# Mutating a nanobody against TsaB

The target was TsaB from Candidatus Levybacteria, the dimerization subunit of the tRNA threonylcarbamoyltransferase complex. The site was a mostly helical surface, with exposed leucine and phenylalanine side chains among polar and charged ones.

Target sequence: MRNLLIIDTSDNKTIKIALEIDGRKEIVISDSKKLKSQTCLITIKQILEKKNLKPEDLSEIKVNKGPGSFTGLRVGISIANTFSHFLKIPVNGRKIGEIEEPVYN

Starting nanobody (VHH): QVQLVESGGGLVQAGGSLRLSCVVSGSNLSDNAMGWYRQAPGKQRELVAAILDGDLTIYVDSVKGRFTISKDNAKKTVYLQMNSLKPEDTADYFCNLLRIGRPGESVWGQGTQVTVSS

Modelled complex:
């Protein structure tokens, strides 16, 4: 079973989260005046719960690394790297243990 | 200087329960990932459970349905409620604080021993 989490916070006012389960995609877009790790994590938790999934059911993560907003990119990339750390799953196809880094404007 | 102090370990019979506590000083729980790890003699330290902002929780398969991680931000305390304990849960249990976005920067407590007898 392939459960892919897709995180895009390259715009510092928008949270775009997608969850792809065996090729079927659910997308949530949330506007936020202040993009924060907590807001992004809550959105991720909600999309997982909607599909009766838990974070440990994830098999891989994709995150938009830029170019984009400094503040926005740091939020999404930081969360992706933290998930990879605990779940031992790849981010953007990188080897487990390799962190993703942003490309700024 | 962030410090983590675990407590609540001890000797318990199989099927019993324990609640571990980890008190954090020198930092808030917000913007950090808090984790419980364990290490049995001769084994590598392994993740047991983690909790992030928004009460997003992660569990390893061997403890799902038996252990619950939680936190109290006001008390700067992270808990691990361990139910239906088994002899294979015997280990030193460590609290860990990891700054979200800085995965190479984490702080460990001294640990608390849990021994489960049959």
């Amino acid at each position: 079973m392939r459960n892919l989490l897709i995180i895009d916070t390259s715009d510092n006012k928008t949270i775009k989260i997608a969850l792809e389960i065996d090729g079927r995609k659910e997308i949530v877009i949330s506007d936020s005046k202040k993009l924060k790790s907590q807001t992004c994590l809550i959105t991720i938790k909600q999309i997982l719960e909607k599909k009766n999934l838990k974070p440990e059911d994830l098999s891989e993560i994709k995150v938009n690394k830029g170019p984009g907003s400094f503040t926005g990119l740091r939020v999404g990339i930081s969360i992706a790297n933290t998930f990879s750390h605990f779940l031992k799953i790849p981010v953007n196809g990188r080897k487990i243990g390799e962190i993703e880094e942003p490309v700024y404007n | 200087q962030v410090q983590l102090v675990e407590s609540g370990g001890g000797l318990v019979q199989a099927g019993g329960s324990l609640r571990l506590s980890c008190v954090v000083s020198g930092s808030n729980l917000s913007d950090n990932a808090m984790g419980w790890y364990r290490q049995a003699p001769g084994k590598q330290r392994e993740l047991v459970a983690a909790i992030l902002d928004g009460d997003l929780t992660i569990y390893v398969d061997s403890v799902k349905g038996r252990f619950t991680i939680s936190k109290d931000n006001a008390k700067k305390t992270v808990y691990l409620q361990m139910n239906s304990l088994k002899p294979e849960d015997t280990a030193d249990y460590f609290c860990n604080l990891l700054r979200i976005g800085r995965p190479g920067e984490s702080v460990w407590g001294q640990g608390t021993q849990v021994t489960v007898s049959s």

Every structure and every effect on binding here was computed by a predictive model, and none was measured. Numbering runs sequentially along each chain, with no antibody scheme. A script chose the mutations, all in the binder, and applied each set to the best design so far, called the baseline. They were carried forward only if the variant ranked higher.

## Step 1: Asp55→Gly, Leu56→Lys, Gly101→Ile

With Asp55→Gly, Leu56→Lys and Gly101→Ile, predicted affinity was much lower. In CDR2, Asp55 had made a backbone hydrogen bond to target Lys45, and Leu56 had rested against target Lys45, Pro55 and Phe83. The variant could not be placed reliably. A lysine beside the target's own lysine was a plausible problem, but the mutations could not be separated.

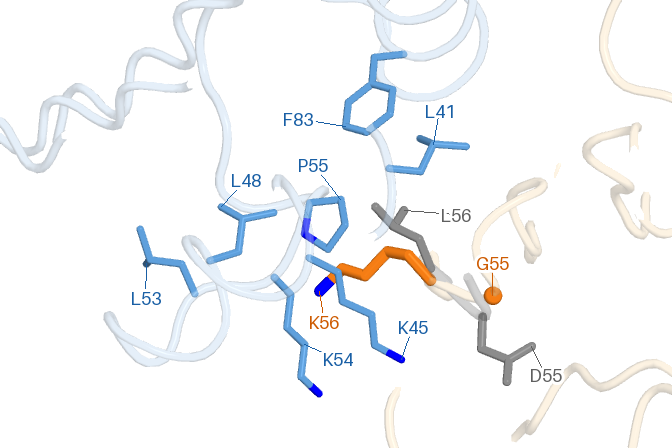
Leu56→Lys and Asp55→Gly overlaid on the baseline pose near target Lys45, Pro55 and Phe83, with old side chains gray, new ones orange and target residues blue. In every panel, a dashed line is a polar contact in that particular model; only those that persist from model to model count as bonds in the text.

## Step 2: Leu56→Tyr

Leu56→Tyr was predicted to weaken binding greatly. Tyrosine kept leucine's partners and added target Leu41, but binder Asp55 lost its hydrogen bond, Ile58 left target Phe86, and Ile100 left target Ser78. Making room for the ring probably disturbed the wider fit.

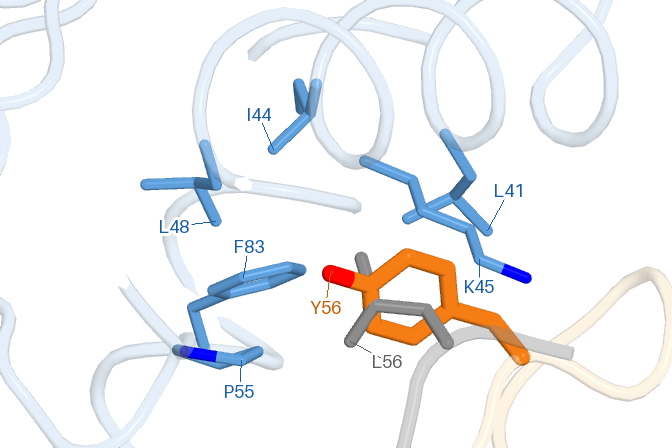
Leu56→Tyr among target Leu41, Lys45, Pro55 and Phe83.

## Step 3: Asp53→Asn, Tyr59→Val, Ile100→Met

The combination of Asp53→Asn, Tyr59→Val and Ile100→Met ranked about level with the baseline and was not kept. Asn53 still met target Gln38, and Met100 reached target Ile79 as well as Ser78. Val59, however, lacked the backbone hydrogen bond that tyrosine had made to target Glu56. Gains and losses may have cancelled.

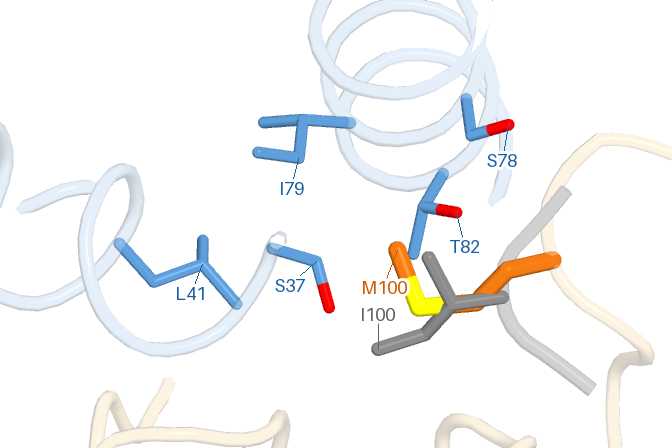
Ile100→Met near target Ser78, Ile79 and Thr82.

## Step 4: Ile58→Arg

The Ile58→Arg variant was expected to be a far weaker binder. Isoleucine had sat in a hydrophobic patch formed by target Pro55, Phe86 and Leu87. Arginine gave no dependable binding geometry, presumably because burying a charge there was costly.

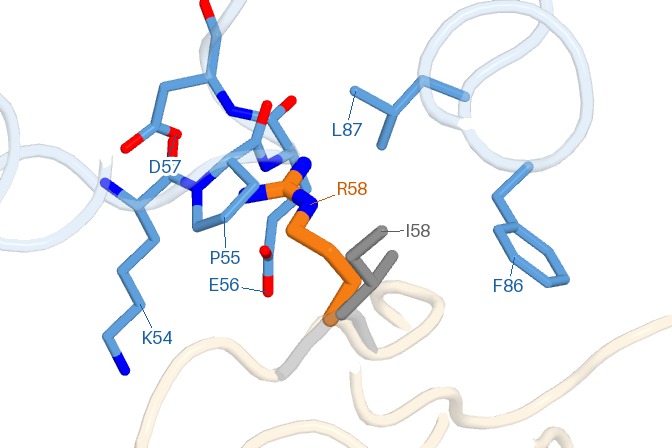
Ile58→Arg superimposed on the baseline pose, by target Pro55, Phe86 and Leu87.

## Step 5: Ile58→Val

Ile58→Val ranked far lower. Valine still touched target Pro55 and Leu87 but, being one carbon smaller, fell short of Phe86. This suggested that the position needed reach as well as hydrophobicity.

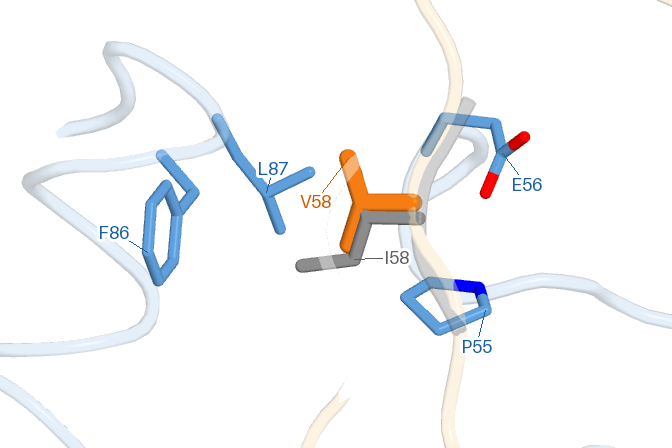
Ile58→Val beside target Pro55, Phe86 and Leu87.

## Step 6: Leu56→Ile, Gly101→Ala, Pro103→Val

With Leu56→Ile, Gly101→Ala and Pro103→Val, the nanobody was predicted to bind more tightly, and it became the baseline. Ile56 exchanged target Pro55 for Leu41 while holding Lys45 and Phe83. In CDR3, Pro103 had only grazed target Ile99, whereas Val103 settled against target Asn81 and Thr82. Ala101 stayed at the margin.

The new packing may have outweighed the loss of a salt bridge between binder Lys64 and target Glu56, although no single mutation could be credited.

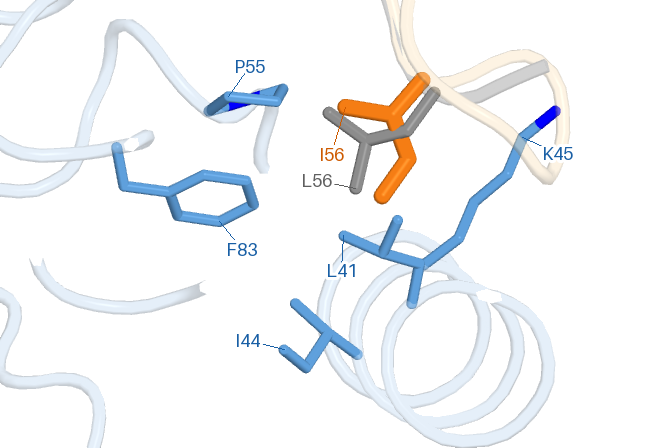
Leu56→Ile with target Leu41, Lys45, Pro55 and Phe83.

## Step 7: Ala33→Thr, Ile100→Gln, Val103→Leu

Ala33→Thr, Ile100→Gln and Val103→Leu together lowered predicted affinity sharply. Thr33 in CDR1 added target Thr82 to its Phe86 contact, and Leu103 shifted from target Thr82 toward Ile99. Gln100 only skimmed the surface where isoleucine had pressed on target Ser78, and binder Asp55 lost its hydrogen bond. A polar amide may have suited the surroundings of position 100 poorly, but it was not tested alone.

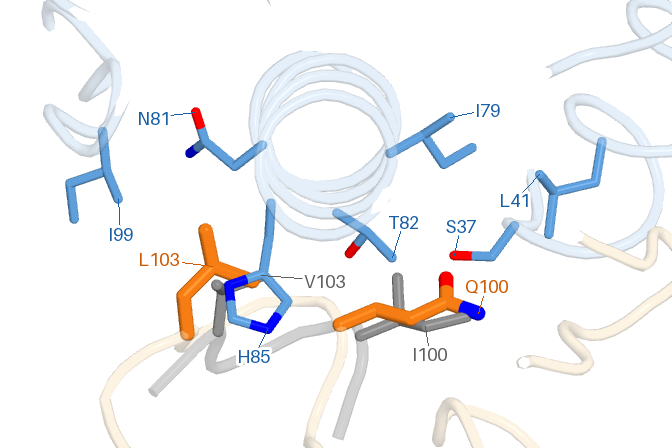
Ile100→Gln and Val103→Leu near target Ile79, Asn81, Thr82, His85 and Ile99.

## Step 8: Asp53→Ser

Asp53→Ser was predicted to weaken binding. Aspartate had leaned on target Gln38, which serine hardly reached, so the shorter side chain probably gave up a useful contact.

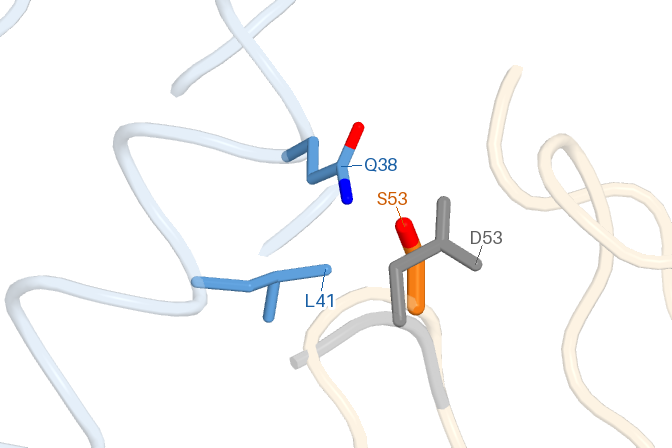
Asp53→Ser next to target Gln38 and Leu41.

## Step 9: Thr57→Ile

Thr57→Ile ranked much lower. Both side chains made only glancing contact with target Pro55 and Glu56. Binder Ile56 even gained target Pro55, and the salt bridge from binder Lys64 returned, so the contacts did not explain the drop.

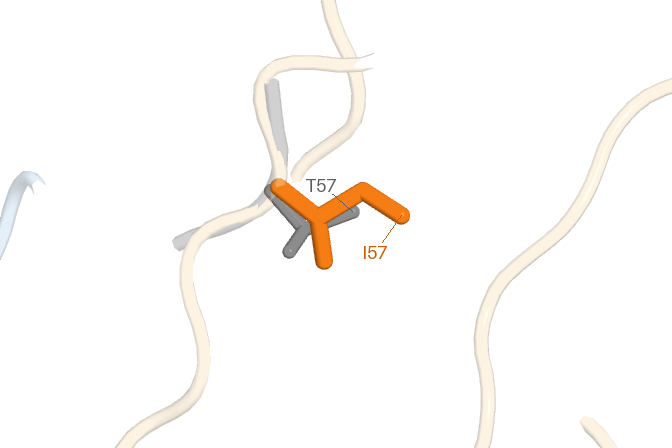
Thr57→Ile, with no target residue near enough to draw.

## Step 10: Ile58→Trp, Ala101→Ser, Val103→Asn

The variant carrying Ile58→Trp, Ala101→Ser and Val103→Asn was predicted to bind far more weakly. Trp58 covered isoleucine's patch plus target Glu56 and Phe83, and Ser101 gained a backbone hydrogen bond to target Arg74. Asn103 lost valine's close fit on target Asn81 and Thr82. That loss or the bulk of tryptophan could have outweighed the added contacts.

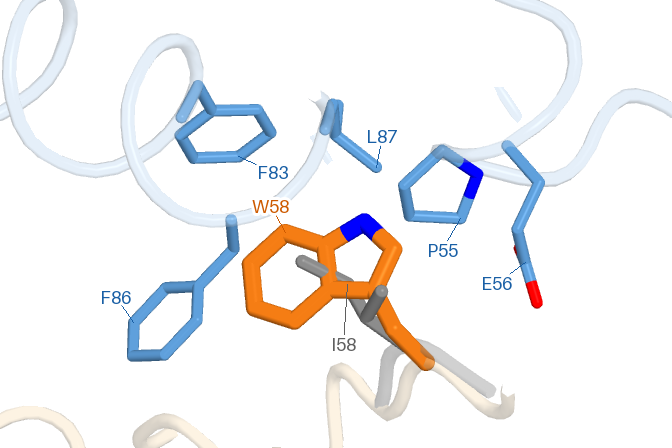
Ile58→Trp among target Pro55, Glu56, Phe83, Phe86 and Leu87.

## Step 11: Thr57→Leu

After Thr57→Leu, predicted affinity was lower. Leucine remained as peripheral as threonine. The gains seen with isoleucine recurred, but binder Tyr59 lost its hydrogen bond to target Glu56. Since both hydrophobic replacements ranked lower, threonine may have supported the local shape of the binder.

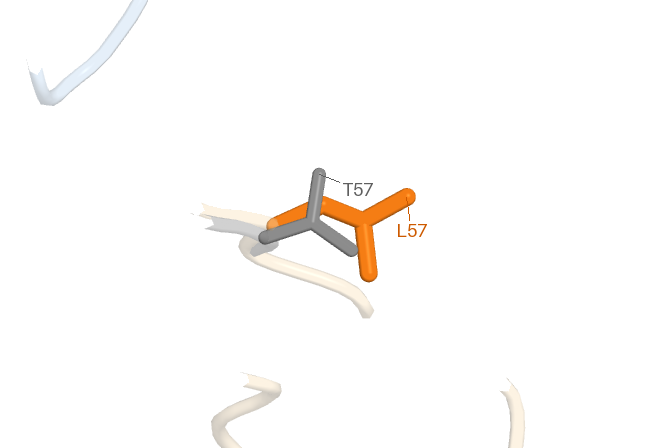
Thr57→Leu, with no target residue within drawing range.

## Step 12: Leu52→Thr, Asp53→Trp, Ile56→Glu

Leu52→Thr, Asp53→Trp and Ile56→Glu were expected to give a much weaker binder. The original residues had together covered target Gln38, Leu41, Lys45 and Phe83, and the variant's placement was too uncertain to assign contacts. Replacing two hydrophobic side chains with polar ones was a likely cost, though the tryptophan could also have interfered.

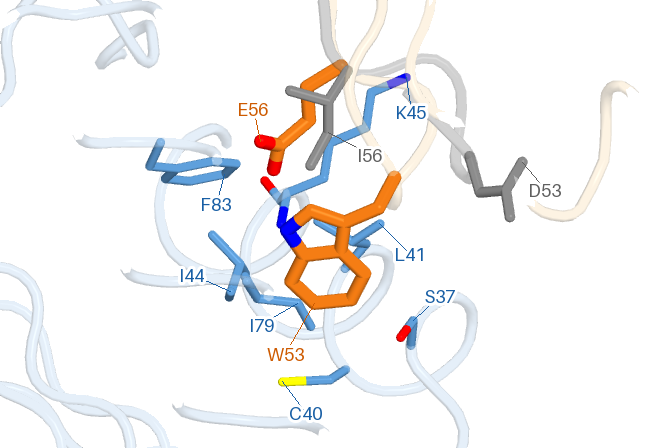
Ile56→Glu and Asp53→Trp overlaid on the baseline pose, near target Leu41, Lys45 and Phe83.

## Step 13: Tyr59→Asp

Tyr59→Asp was predicted to weaken binding severely. The backbone hydrogen bond to target Glu56 gave way to a close approach of two negative charges. Repulsion was the likely cause, and it may also explain why binder Lys64 drew away from that glutamate, Ile58 lost target Pro55, and Asp55 lost its hydrogen bond.

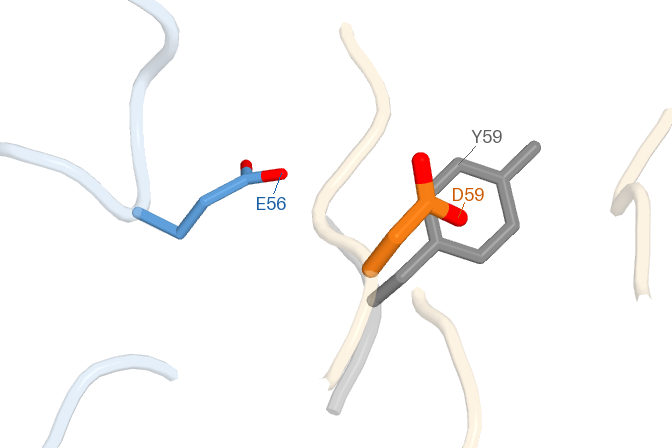
Tyr59→Asp beside target Glu56.

## Step 14: Asp55→Gln, Ile58→Val, Val103→Thr

With Asp55→Gln, Ile58→Val and Val103→Thr, the design ranked far lower. Gln55 lay against target Leu41 and Ile42 but lacked the hydrogen bond to Lys45, and Thr103 traded target Thr82 for Ile99. Val58 again missed target Phe86, which, judging from step 5, may have been enough to account for the result.

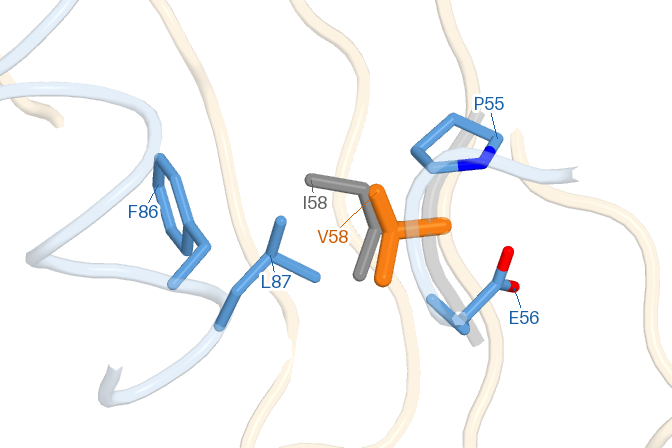
Ile58→Val with target Pro55, Glu56, Phe86 and Leu87.

## Step 15: Leu52→Phe

The Leu52→Phe variant was predicted to bind more weakly. Phenylalanine retained leucine's contact with target Leu41 and also lay against target Thr82, Phe83 and Phe86. The contacts offered no clear reason for the decline, although a rigid ring may have fitted the space less comfortably.

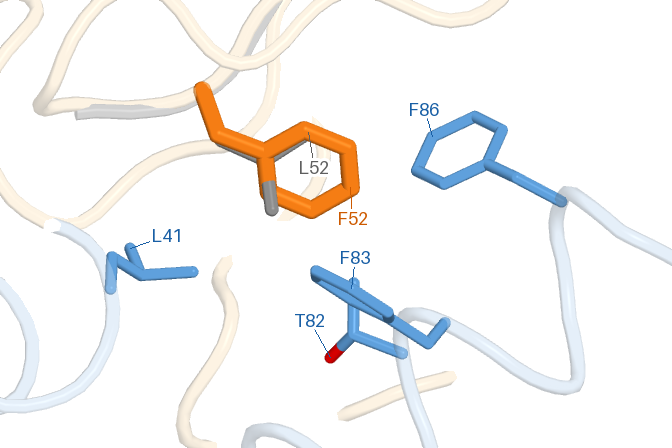
Leu52→Phe among target Leu41, Thr82, Phe83 and Phe86.

## Step 16: Asp53→Glu

Asp53→Glu lowered predicted affinity. The charge and the contact with target Gln38 remained, but nearby binder Asp55 lost its hydrogen bond to target Lys45. Serine had also ranked lower, while the similarly sized asparagine had appeared in a neutral combination, so length seemed to matter here.

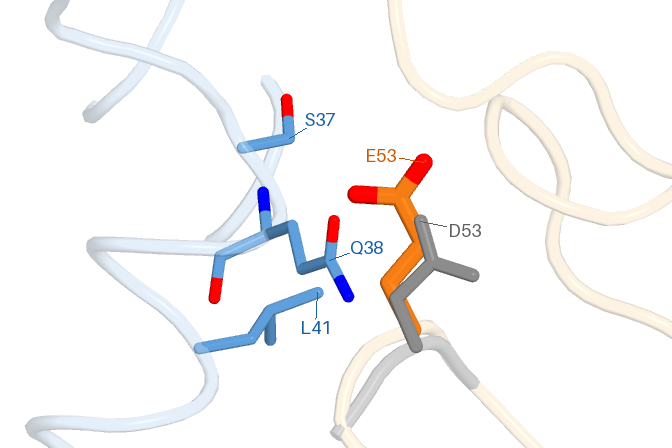
Asp53→Glu near target Ser37, Gln38 and Leu41.

## Step 17: Ile100→Met

Ile100→Met was predicted to strengthen binding and joined the baseline. Where isoleucine had simply rested on target Ser78, methionine made a backbone hydrogen bond to it and extended over target Ile79 and Thr82. Binder Leu52 also gained target Thr82.

The flexible, unbranched chain probably followed the helix surface better. In step 3, the accompanying mutations or the different baseline may have hidden this benefit.

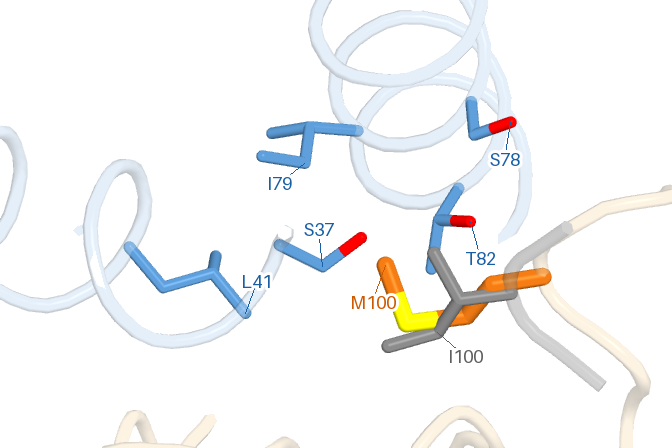
Ile100→Met alongside target Ser78, Ile79 and Thr82.

## Step 18: Asp55→Thr, Ile58→Leu, Met100→Leu

Asp55→Thr, Ile58→Leu and Met100→Leu gave a much lower predicted affinity. Thr55 kept the hydrogen bond to target Lys45 and added target Leu41 and Ile42, while Leu58 had the same partners as isoleucine. Leu100 lost target Ile79, and binder Asp53 and Val103 lost target Gln38 and His85, respectively. These losses may have added up, but no one mutation could be blamed.

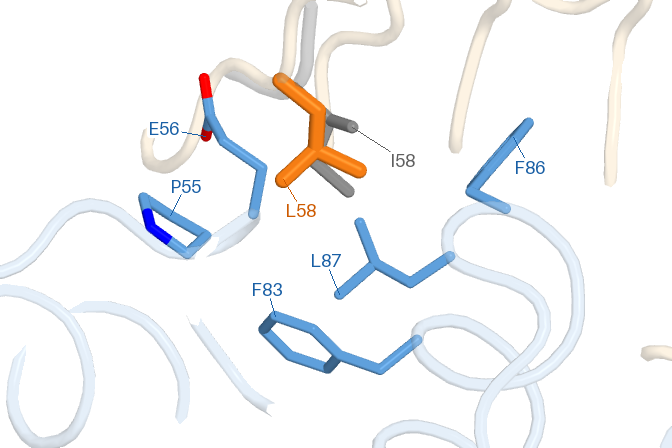
Ile58→Leu beside target Pro55, Phe86 and Leu87.

## What this target wants from a binder

The best design came from step 17 and carried Leu56→Ile, Ile100→Met, Gly101→Ala and Pro103→Val. It ranked far higher than the starting nanobody, and its interface was predicted with confidence.

Final sequence: QVQLVESGGGLVQAGGSLRLSCVVSGSNLSDNAMGWYRQAPGKQRELVAAILDGDITIYVDSVKGRFTISKDNAKKTVYLQMNSLKPEDTADYFCNLLRMARVGESVWGQGTQVTVSS

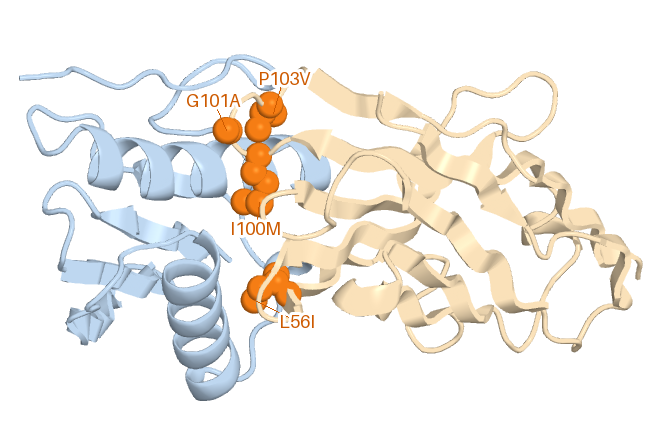
The whole final complex, with the target pale blue, the binder pale orange and side chains that differ from the start as orange spheres.

The predictions favored a closely fitted hydrophobic surface around target Phe86, supplied by binder Ala33, Leu47, Ala50, Leu52, Ile58 and Leu98. Isoleucine was preferred at 58, where both valine and arginine were very costly on their own. Against target Leu41 and Phe83, the preference was for medium aliphatic side chains such as binder Leu52 and Ile56.

In CDR3, the predictions favored a flexible methionine at 100, lying along target Ser78, Ile79 and Thr82. Binder Val103 covered target Asn81, Thr82 and His85, though its contribution was never isolated. At the polar edge, they favored an aspartate-sized residue at binder position 53, threonine at 57, and intact backbone hydrogen bonds from binder Asp55 and Tyr59 to target Lys45 and Glu56.

The changes to avoid in the binder, by these predictions, were charges facing the hydrophobic patch, aromatic rings at 52 or 56, larger aliphatic residues at 57, and an acid at 59. Several variants gained contacts and still ranked lower, so side-chain shape appeared to matter more than simply touching more of the target.